Antibody variants against an acidic site on ribosomal protein uL24

The site posed a problem of charge and water: an antibody had to cover a few hydrophobic side chains set among many glutamates and some basic residues, and charged groups are costly to bury without a partner. The target was large ribosomal subunit protein uL24 from Thermococcus kodakarensis.

Target sequence: MKLDMKQPRKQRKFLYNAPLHLRGKIMSAPLSKELREKYGVRNLPIRVGDKVKVMRGDFKGVEGKVVEVDLRRYRIHVEGVTHKKTDGTEVFYPLHPSNVMIVELNLEDEKREKIIERRAA

Starting antibody Fv: VH: QVQLVQSGAEVKKPGASVKVSCKASGYTFTSYDIHWVRQAPGQGLEWMGYIRPSDGYTKYNEKFKGKATMTSDTSASTAYMELSSLRSDDTAVYYCARYILLLQVYDYWGQGTTVTVSS VL: DIVMTQSPSTLSASVGDRVTITCKASQSISKFLAWYQQKPGKAPKLLISDSSNLESGVPSRFSGSGSGTEFTLTISSLQPDDFATYFCQQTLRQAATFGQGTKLEIK

Predicted starting complex, target first:
Amino acid sequence: MKLDMKQPRKQRKFLYNAPLHLRGKIMSAPLSKELREKYGVRNLPIRVGDKVKVMRGDFKGVEGKVVEVDLRRYRIHVEGVTHKKTDGTEVFYPLHPSNVMIVELNLEDEKREKIIERRAA
Amino acid sequence: QVQLVQSGAEVKKPGASVKVSCKASGYTFTSYDIHWVRQAPGQGLEWMGYIRPSDGYTKYNEKFKGKATMTSDTSASTAYMELSSLRSDDTAVYYCARYILLLQVYDYWGQGTTVTVSS
Amino acid sequence: DIVMTQSPSTLSASVGDRVTITCKASQSISKFLAWYQQKPGKAPKLLISDSSNLESGVPSRFSGSGSGTEFTLTISSLQPDDFATYFCQQTLRQAATFGQGTKLEIK
Repeated sequence: MKLDMKQPRKQRKFLYNAPLHLRGKIMSAPLSKELREKYGVRNLPIRVGDKVKVMRGDFKGVEGKVVEVDLRRYRIHVEGVTHKKTDGTEVFYPLHPSNVMIVELNLEDEKREKIIERRAA
Repeated sequence: QVQLVQSGAEVKKPGASVKVSCKASGYTFTSYDIHWVRQAPGQGLEWMGYIRPSDGYTKYNEKFKGKATMTSDTSASTAYMELSSLRSDDTAVYYCARYILLLQVYDYWGQGTTVTVSS
Repeated sequence: DIVMTQSPSTLSASVGDRVTITCKASQSISKFLAWYQQKPGKAPKLLISDSSNLESGVPSRFSGSGSGTEFTLTISSLQPDDFATYFCQQTLRQAATFGQGTKLEIK
């Protein structure tokens, strides 16, 4: 269930209270044009091991594999999308799924087949 | 280990029907679609259509609509393809194959069933 | 329909040779192409998916490359077991289409 962006307080409350199974559905990203043609779906929930392209922000154009999906913060970590802290350590720059596009699927996740079957036209 | 075993060769006269079976073992039958592919003598491979055993959904190549009927029996882990109104140009080897949805490839094939249509 | 065209139709070679088989698609299919090996009287066997990904148990002398409309299957050093017919398949669309095949014969 998606809330209208014009009601940000309601959206924040919904996201804070959402159970884990729903958070997984919220953590969807659009597929590349090629993947949309192949599977007949526009979006999929992001999985660890998917290759994504950053579409917005300071890392626009960077491609890398998803290494973590954080359902508590609604953020993902992507190889090569990092920044340095003041002490010099390198940490992941967390991304929102709305800012990335899936360009390759992790093919070892058999549960995705049911999602594709259910959503395909 | 995954195996698809098809029924034996058939010799038919024009106008008859034939039903080819494809028995699956070594995996969960309802988890994968079964596709049918034919190979006429000395020719390449031609996709005919598929059945999804979990819900019975079928999709056919337009060329074979009305010619082929694909069914399955989940309790027997077996897919079937019936060819009706056989003609001499239906002479071919017919394969069943297990479909990998995400790759859209066929990782295991039956041994093939030769159907010969002659008067 | 996406038409897959292979060349050559027949290729004669000796054990130890390096051979290349080409598959062309009538439109771009990205990297979505598979290669199969078929021996006489046998079903096809999957060798390569997504243009270049070797299937488990396939010898490393097999390799694939290509994207868009042109793809190659290469065997770096032929073995006696490699004499067979090879088919490509577009894997962009569920309604599979196959190349007409390339027969690799012993010289």

All structures and binding outcomes here were computed, and none was measured. Binder residues carry H: for the heavy chain or L: for the light chain, target residues have no prefix, and numbering is sequential along each chain.

The site was largely helical. At the start, the light chain lay against E37 and K38, while CDR-H3 reached from K38 and Y39 across L107 to E113 and I116.

1. The first step combined H:L101I and L:L33V. H:L101, in CDR-H3, rested on E113 and I116, while L:L33 had no lasting target contact. The variant behaved in the model as a binder equivalent to the start, which was kept. Isoleucine touched E113 and E117, and H:L102 took over I116, so the contacts seemed merely redistributed.

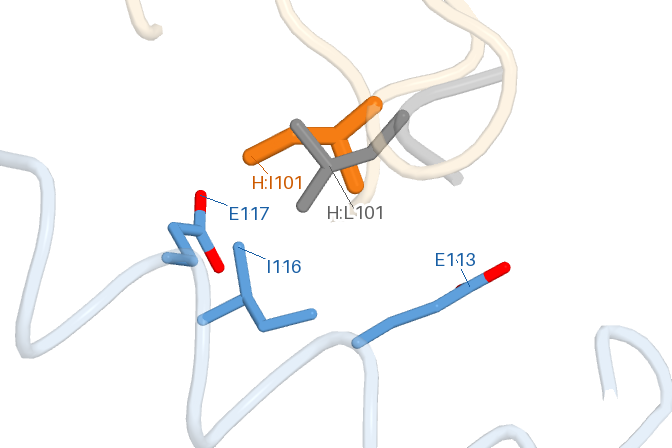
H:L101I beside E113, I116 and E117, with the old side chain gray, the new one orange and target residues blue. Here and below, any dashes link polar atoms that lie close in one sampled model; some don't hold up in repeat predictions, and the text doesn't count them.

2. H:Q104L was paired with L:D50M. H:Q104 lay against K38 and hydrogen-bonded to its backbone, and L:D50, in CDR-L2, grazed L107. The predicted call was far worse. No reliable pose emerged. Leucine's side chain cannot form that hydrogen bond, a plausible cost, but the two mutations were not separated.

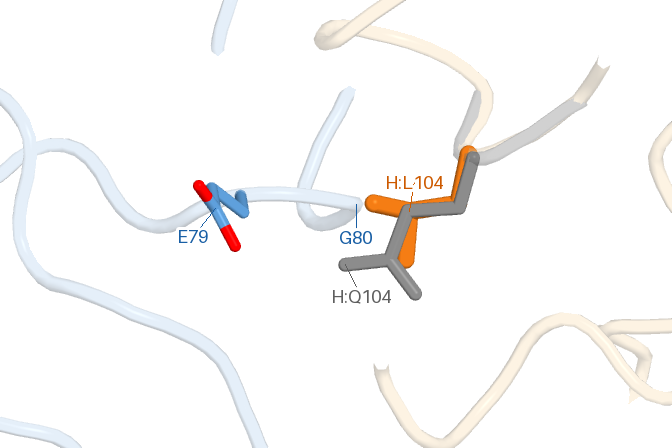
H:Q104L with E79 and G80, the previous binder overlaid on the variant's pose.

3. H:Q104K alone replaced the same glutamine at K38. Compared with the best design so far, it produced equivalent predicted binding and was not adopted. Lysine preserved both K38 contacts, probably because it too offers a hydrogen-bond donor on a flexible chain. The pose shifted, with H:L103 gaining a backbone hydrogen bond to K38 and H:R52 losing its salt bridge to E117.

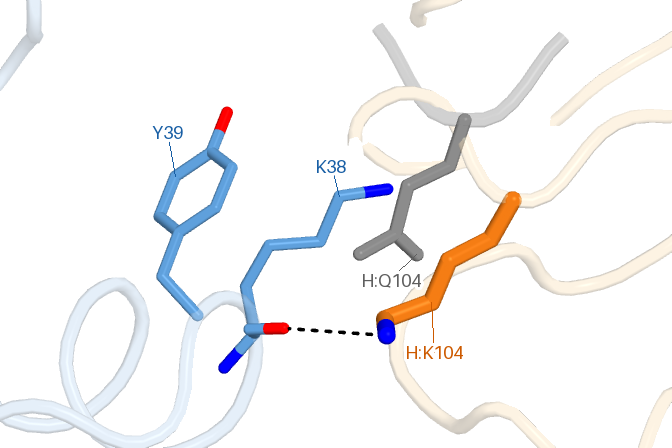
H:Q104K beside K38 and Y39.

4. H:L102W came with L:L92D. H:L102 sat among Y39, L107 and E113, its backbone hydrogen-bonded to Y39, while L:L92, in CDR-L3, leaned on E37 and K38. The change hurt predicted binding badly, and the binder could not be placed with confidence. Tryptophan may have been too bulky, or aspartate may have been repelled by E37.

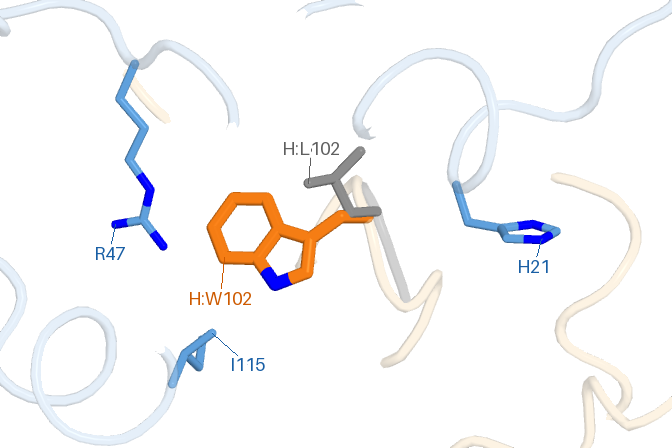
H:L102W with target residues H21, R47 and I115, the previous binder overlaid on the variant's pose.

5. L:F32E put an acid in place of the CDR-L1 ring that lay on K38. With it, the binder was predicted to grip the target far worse, and its pose was uncertain. Although glutamate can pair with lysine, the ring probably served to cover the hydrocarbon stem of K38, and nearby E34 and E37 may have repelled another carboxylate.

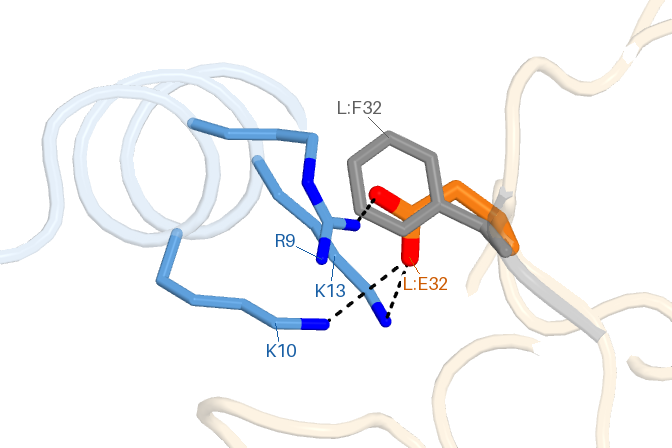
L:F32E with R9, K10 and K13, the previous binder overlaid on the variant's pose.

6. L:S30Y and L:Q94R were made together. L:S30, in CDR-L1, only brushed E34, and L:Q94, in CDR-L3, had no consistent contact. The variant's predicted affinity increased, and both mutations were carried forward. Tyrosine lay across E34 and E37 and hydrogen-bonded to E37, while arginine skimmed Y39, I116, E117 and A120. Elsewhere, L:F32 reached E34, and K38 gained a salt bridge with L:D50 and a hydrogen bond with the H:L103 backbone. Tyrosine's fuller contacts suggested a reason, though this step could not divide the credit.

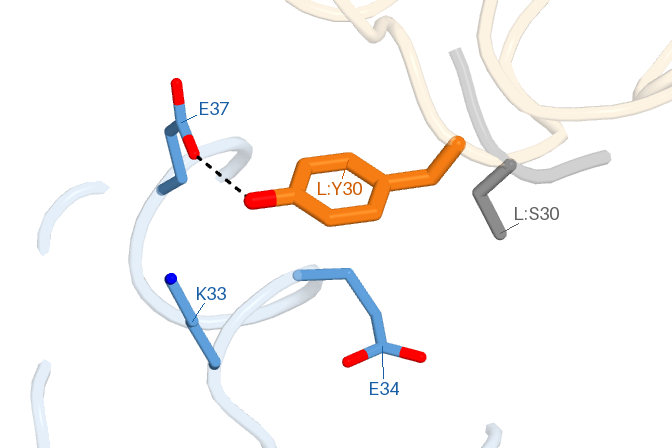
L:S30Y beside K33, E34 and E37.

7. H:Q104R exchanged the glutamine bonded to the K38 backbone for arginine. The variant behaved in the model as a severely compromised binder. Arginine kept both K38 contacts, although H:L101 left I116 and the L:D50 salt bridge disappeared. These changes did not readily explain so large a drop. Since lysine had been tolerated, the broader guanidinium group was a likelier cause than charge.

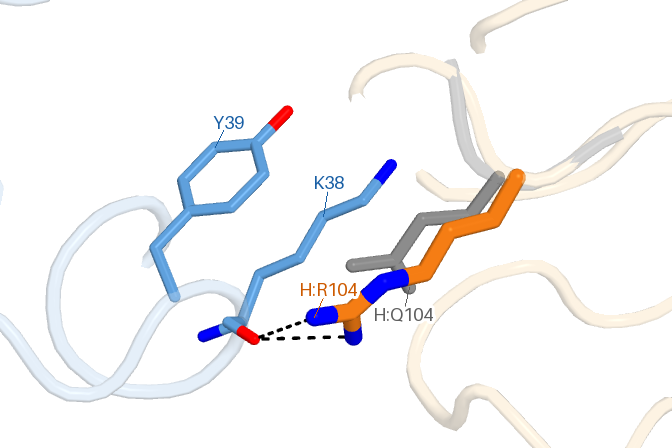
H:Q104R beside K38 and Y39.

8. L:F32M and L:R94I replaced the ring on E34 and K38 and the arginine lightly touching the region around E117. The computed call was far worse, with no dependable pose. Flexible methionine may have been a poor substitute for a flat ring, and isoleucine removed a positive charge near an acid. Either could have been responsible.

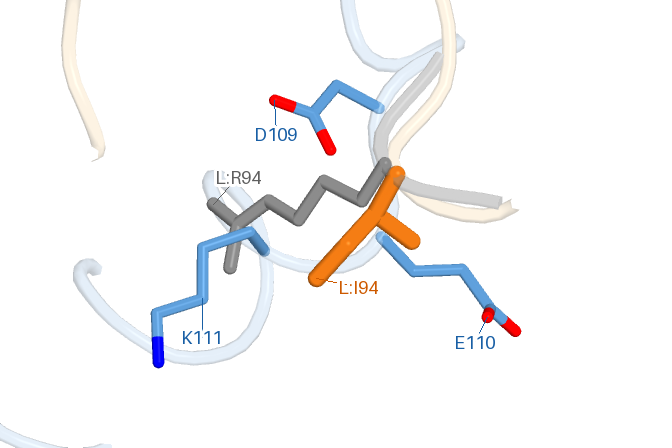
L:R94I with D109, E110 and K111, the previous binder overlaid on the variant's pose.

9. H:Y32K altered a CDR-H1 tyrosine that had no stable contact with the target. Compared with the best design so far, it produced tighter predicted binding and was retained. Lysine formed a salt bridge with E110, while the one between L:D50 and K38 was lost. The gain probably came from giving an idle position a charge that complemented this acidic helix.

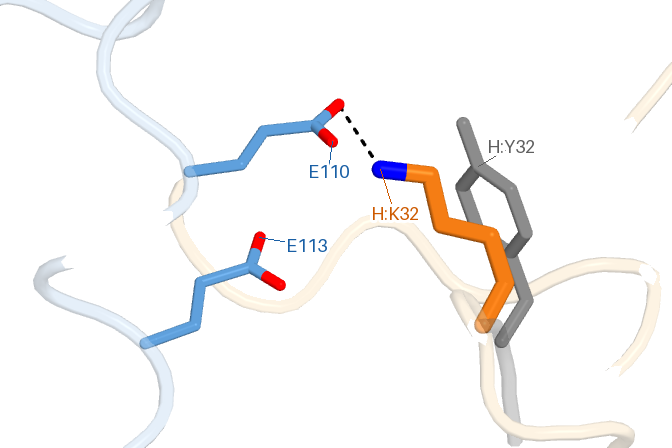
H:Y32K beside E110 and E113.

10. L:Y30R and L:F32Q replaced both CDR-L1 rings, which together covered E34, E37 and K38. The change was predicted to hurt binding greatly, and no trustworthy pose was found. Charged and polar groups apparently could not stand in for aromatic packing, even beside glutamates, though each mutation's share was unknown.

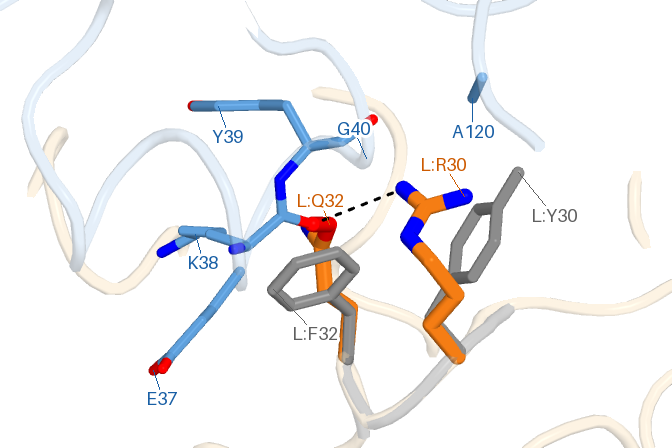
L:Y30R and L:F32Q with E37, K38 and Y39, the previous binder overlaid on the variant's pose.

11. H:Q104K was tried on the updated design, where glutamine still held K38 by packing and a hydrogen bond. With it, the modelled binder gripped the target about the same, and glutamine stayed. Lysine again made both contacts. The L:D50 salt bridge returned, perhaps offsetting lost packing on I116 and E117 and a lost backbone hydrogen bond from L:T91 to K38.

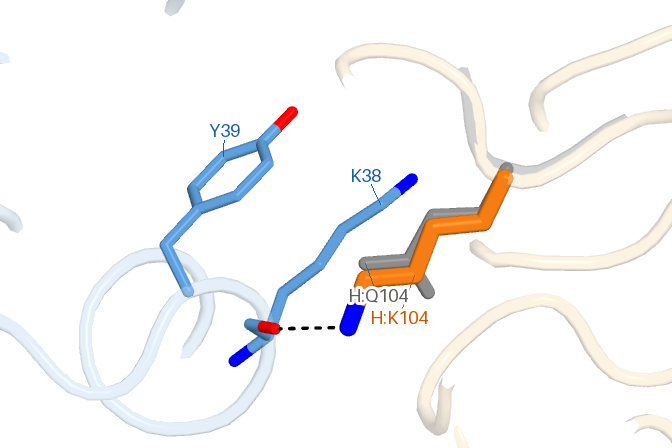
H:Q104K beside K38 and Y39.

12. H:K32R was combined with L:F32Y. The lysine paired with E110, and the phenylalanine rested on E34 and K38. The variant's predicted affinity decreased slightly, so neither was kept. Arginine paired with E113 instead, while tyrosine preserved the ring's packing and added a hydrogen bond to E34. Losing the E110 bridge, along with packing by H:R52 and H:L101 on E117, may have outweighed the new bonds.

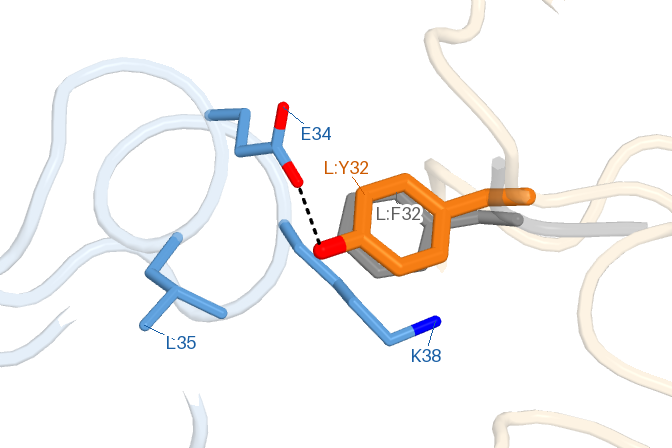
L:F32Y beside E34, L35 and K38.

13. L:Y30S returned serine to the position where tyrosine covered E34 and E37 and hydrogen-bonded to E37. The variant behaved as a compromised binder in the prediction. Serine reached only E34, and H:L103 lost its hold on K38 and L107, although L:R93 gained a salt bridge with E37. Because L:R94 remained, this step showed that tyrosine contributed in its own right, probably by spanning both glutamates.

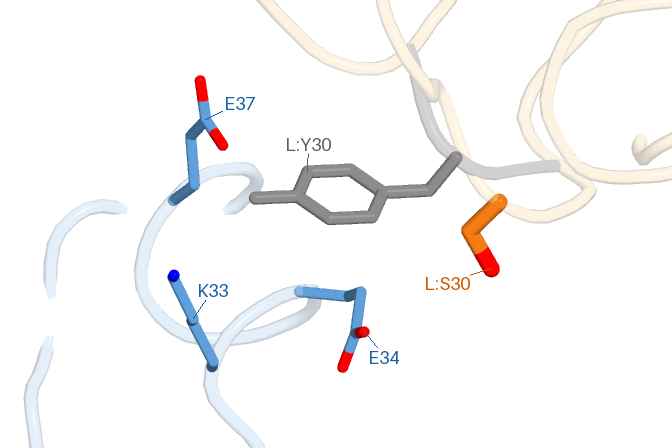
L:Y30S beside K33, E34 and E37.

14. H:I100F accompanied H:Q104K in CDR-H3. The isoleucine had no persistent target contact, and the glutamine still engaged K38. The predicted call was slightly better, and both were carried forward. Phenylalanine settled against E110 and E113, and lysine kept the K38 contacts. The backbones of H:L101 and H:L102 gained hydrogen bonds to E113, though H:L102 no longer packed against Y39. As lysine alone had twice been neutral, the ring was the likelier source of the small gain, but it was never tested alone.

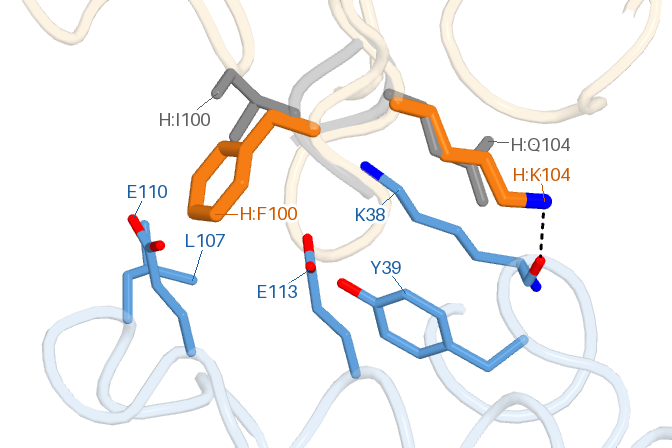
H:I100F and H:Q104K with K38, Y39, L107, E110 and E113.

15. H:L101I was paired with L:Y30S. The leucine touched E113, I116 and E117, with a backbone hydrogen bond to E113, and the tyrosine spanned E34 and E37. Compared with the best design so far, the pair produced looser predicted binding and was dropped. Isoleucine kept the packing but lost the hydrogen bond, serine touched only E34, and both H:K32 and H:F100 let go of E110. Given steps 1 and 13, removing tyrosine was probably the main cost.

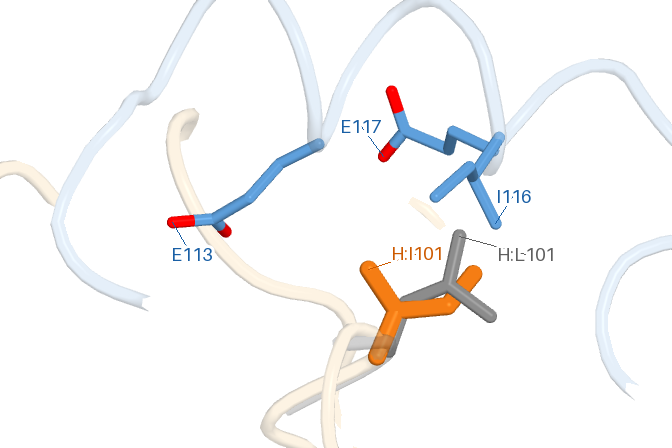
H:L101I beside E113, I116 and E117.

The best design overall came from step 14 and carried H:Y32K, H:I100F, H:Q104K, L:S30Y and L:Q94R. It was predicted to bind far better than the start, with a confidently modelled interface.

Final sequence: VH: QVQLVQSGAEVKKPGASVKVSCKASGYTFTSKDIHWVRQAPGQGLEWMGYIRPSDGYTKYNEKFKGKATMTSDTSASTAYMELSSLRSDDTAVYYCARYFLLLKVYDYWGQGTTVTVSS VL: DIVMTQSPSTLSASVGDRVTITCKASQSIYKFLAWYQQKPGKAPKLLISDSSNLESGVPSRFSGSGSGTEFTLTISSLQPDDFATYFCQQTLRRAATFGQGTKLEIK

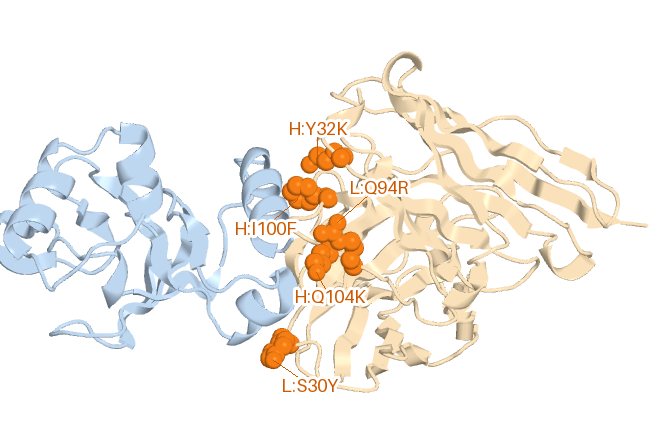
The final complex, with the target pale blue, the binder pale orange and side chains that differ from the start as orange spheres.

The predictions favored rings laid over the target's long charged side chains: tyrosine at L:30 on E34 and E37, phenylalanine at L:32 on E34, L35 and K38, and, less certainly, phenylalanine at H:100 on E110 and E113. Leucines H:101 to H:103 formed the center, covering L107 and I116 while their backbones bonded to K38, Y39 and E113. H:104 suited glutamine or lysine as a donor to the K38 backbone. Positive charges surrounded this center, with H:K32 meeting E110 and E113, H:R52 and L:R94 meeting E117, and L:K31 meeting E104, though only H:K32 was tested alone.

The predictions disfavored glutamate at L:32, serine at L:30 and arginine at H:104. On the weaker evidence of paired mutations, they also argued against other nonaromatic residues at L:32, arginine at L:30, leucine at H:104, tryptophan at H:102, methionine at L:50, aspartate at L:92 and isoleucine at L:94. Overall, they favored adding positive charge where it could reach a glutamate without giving up existing packing.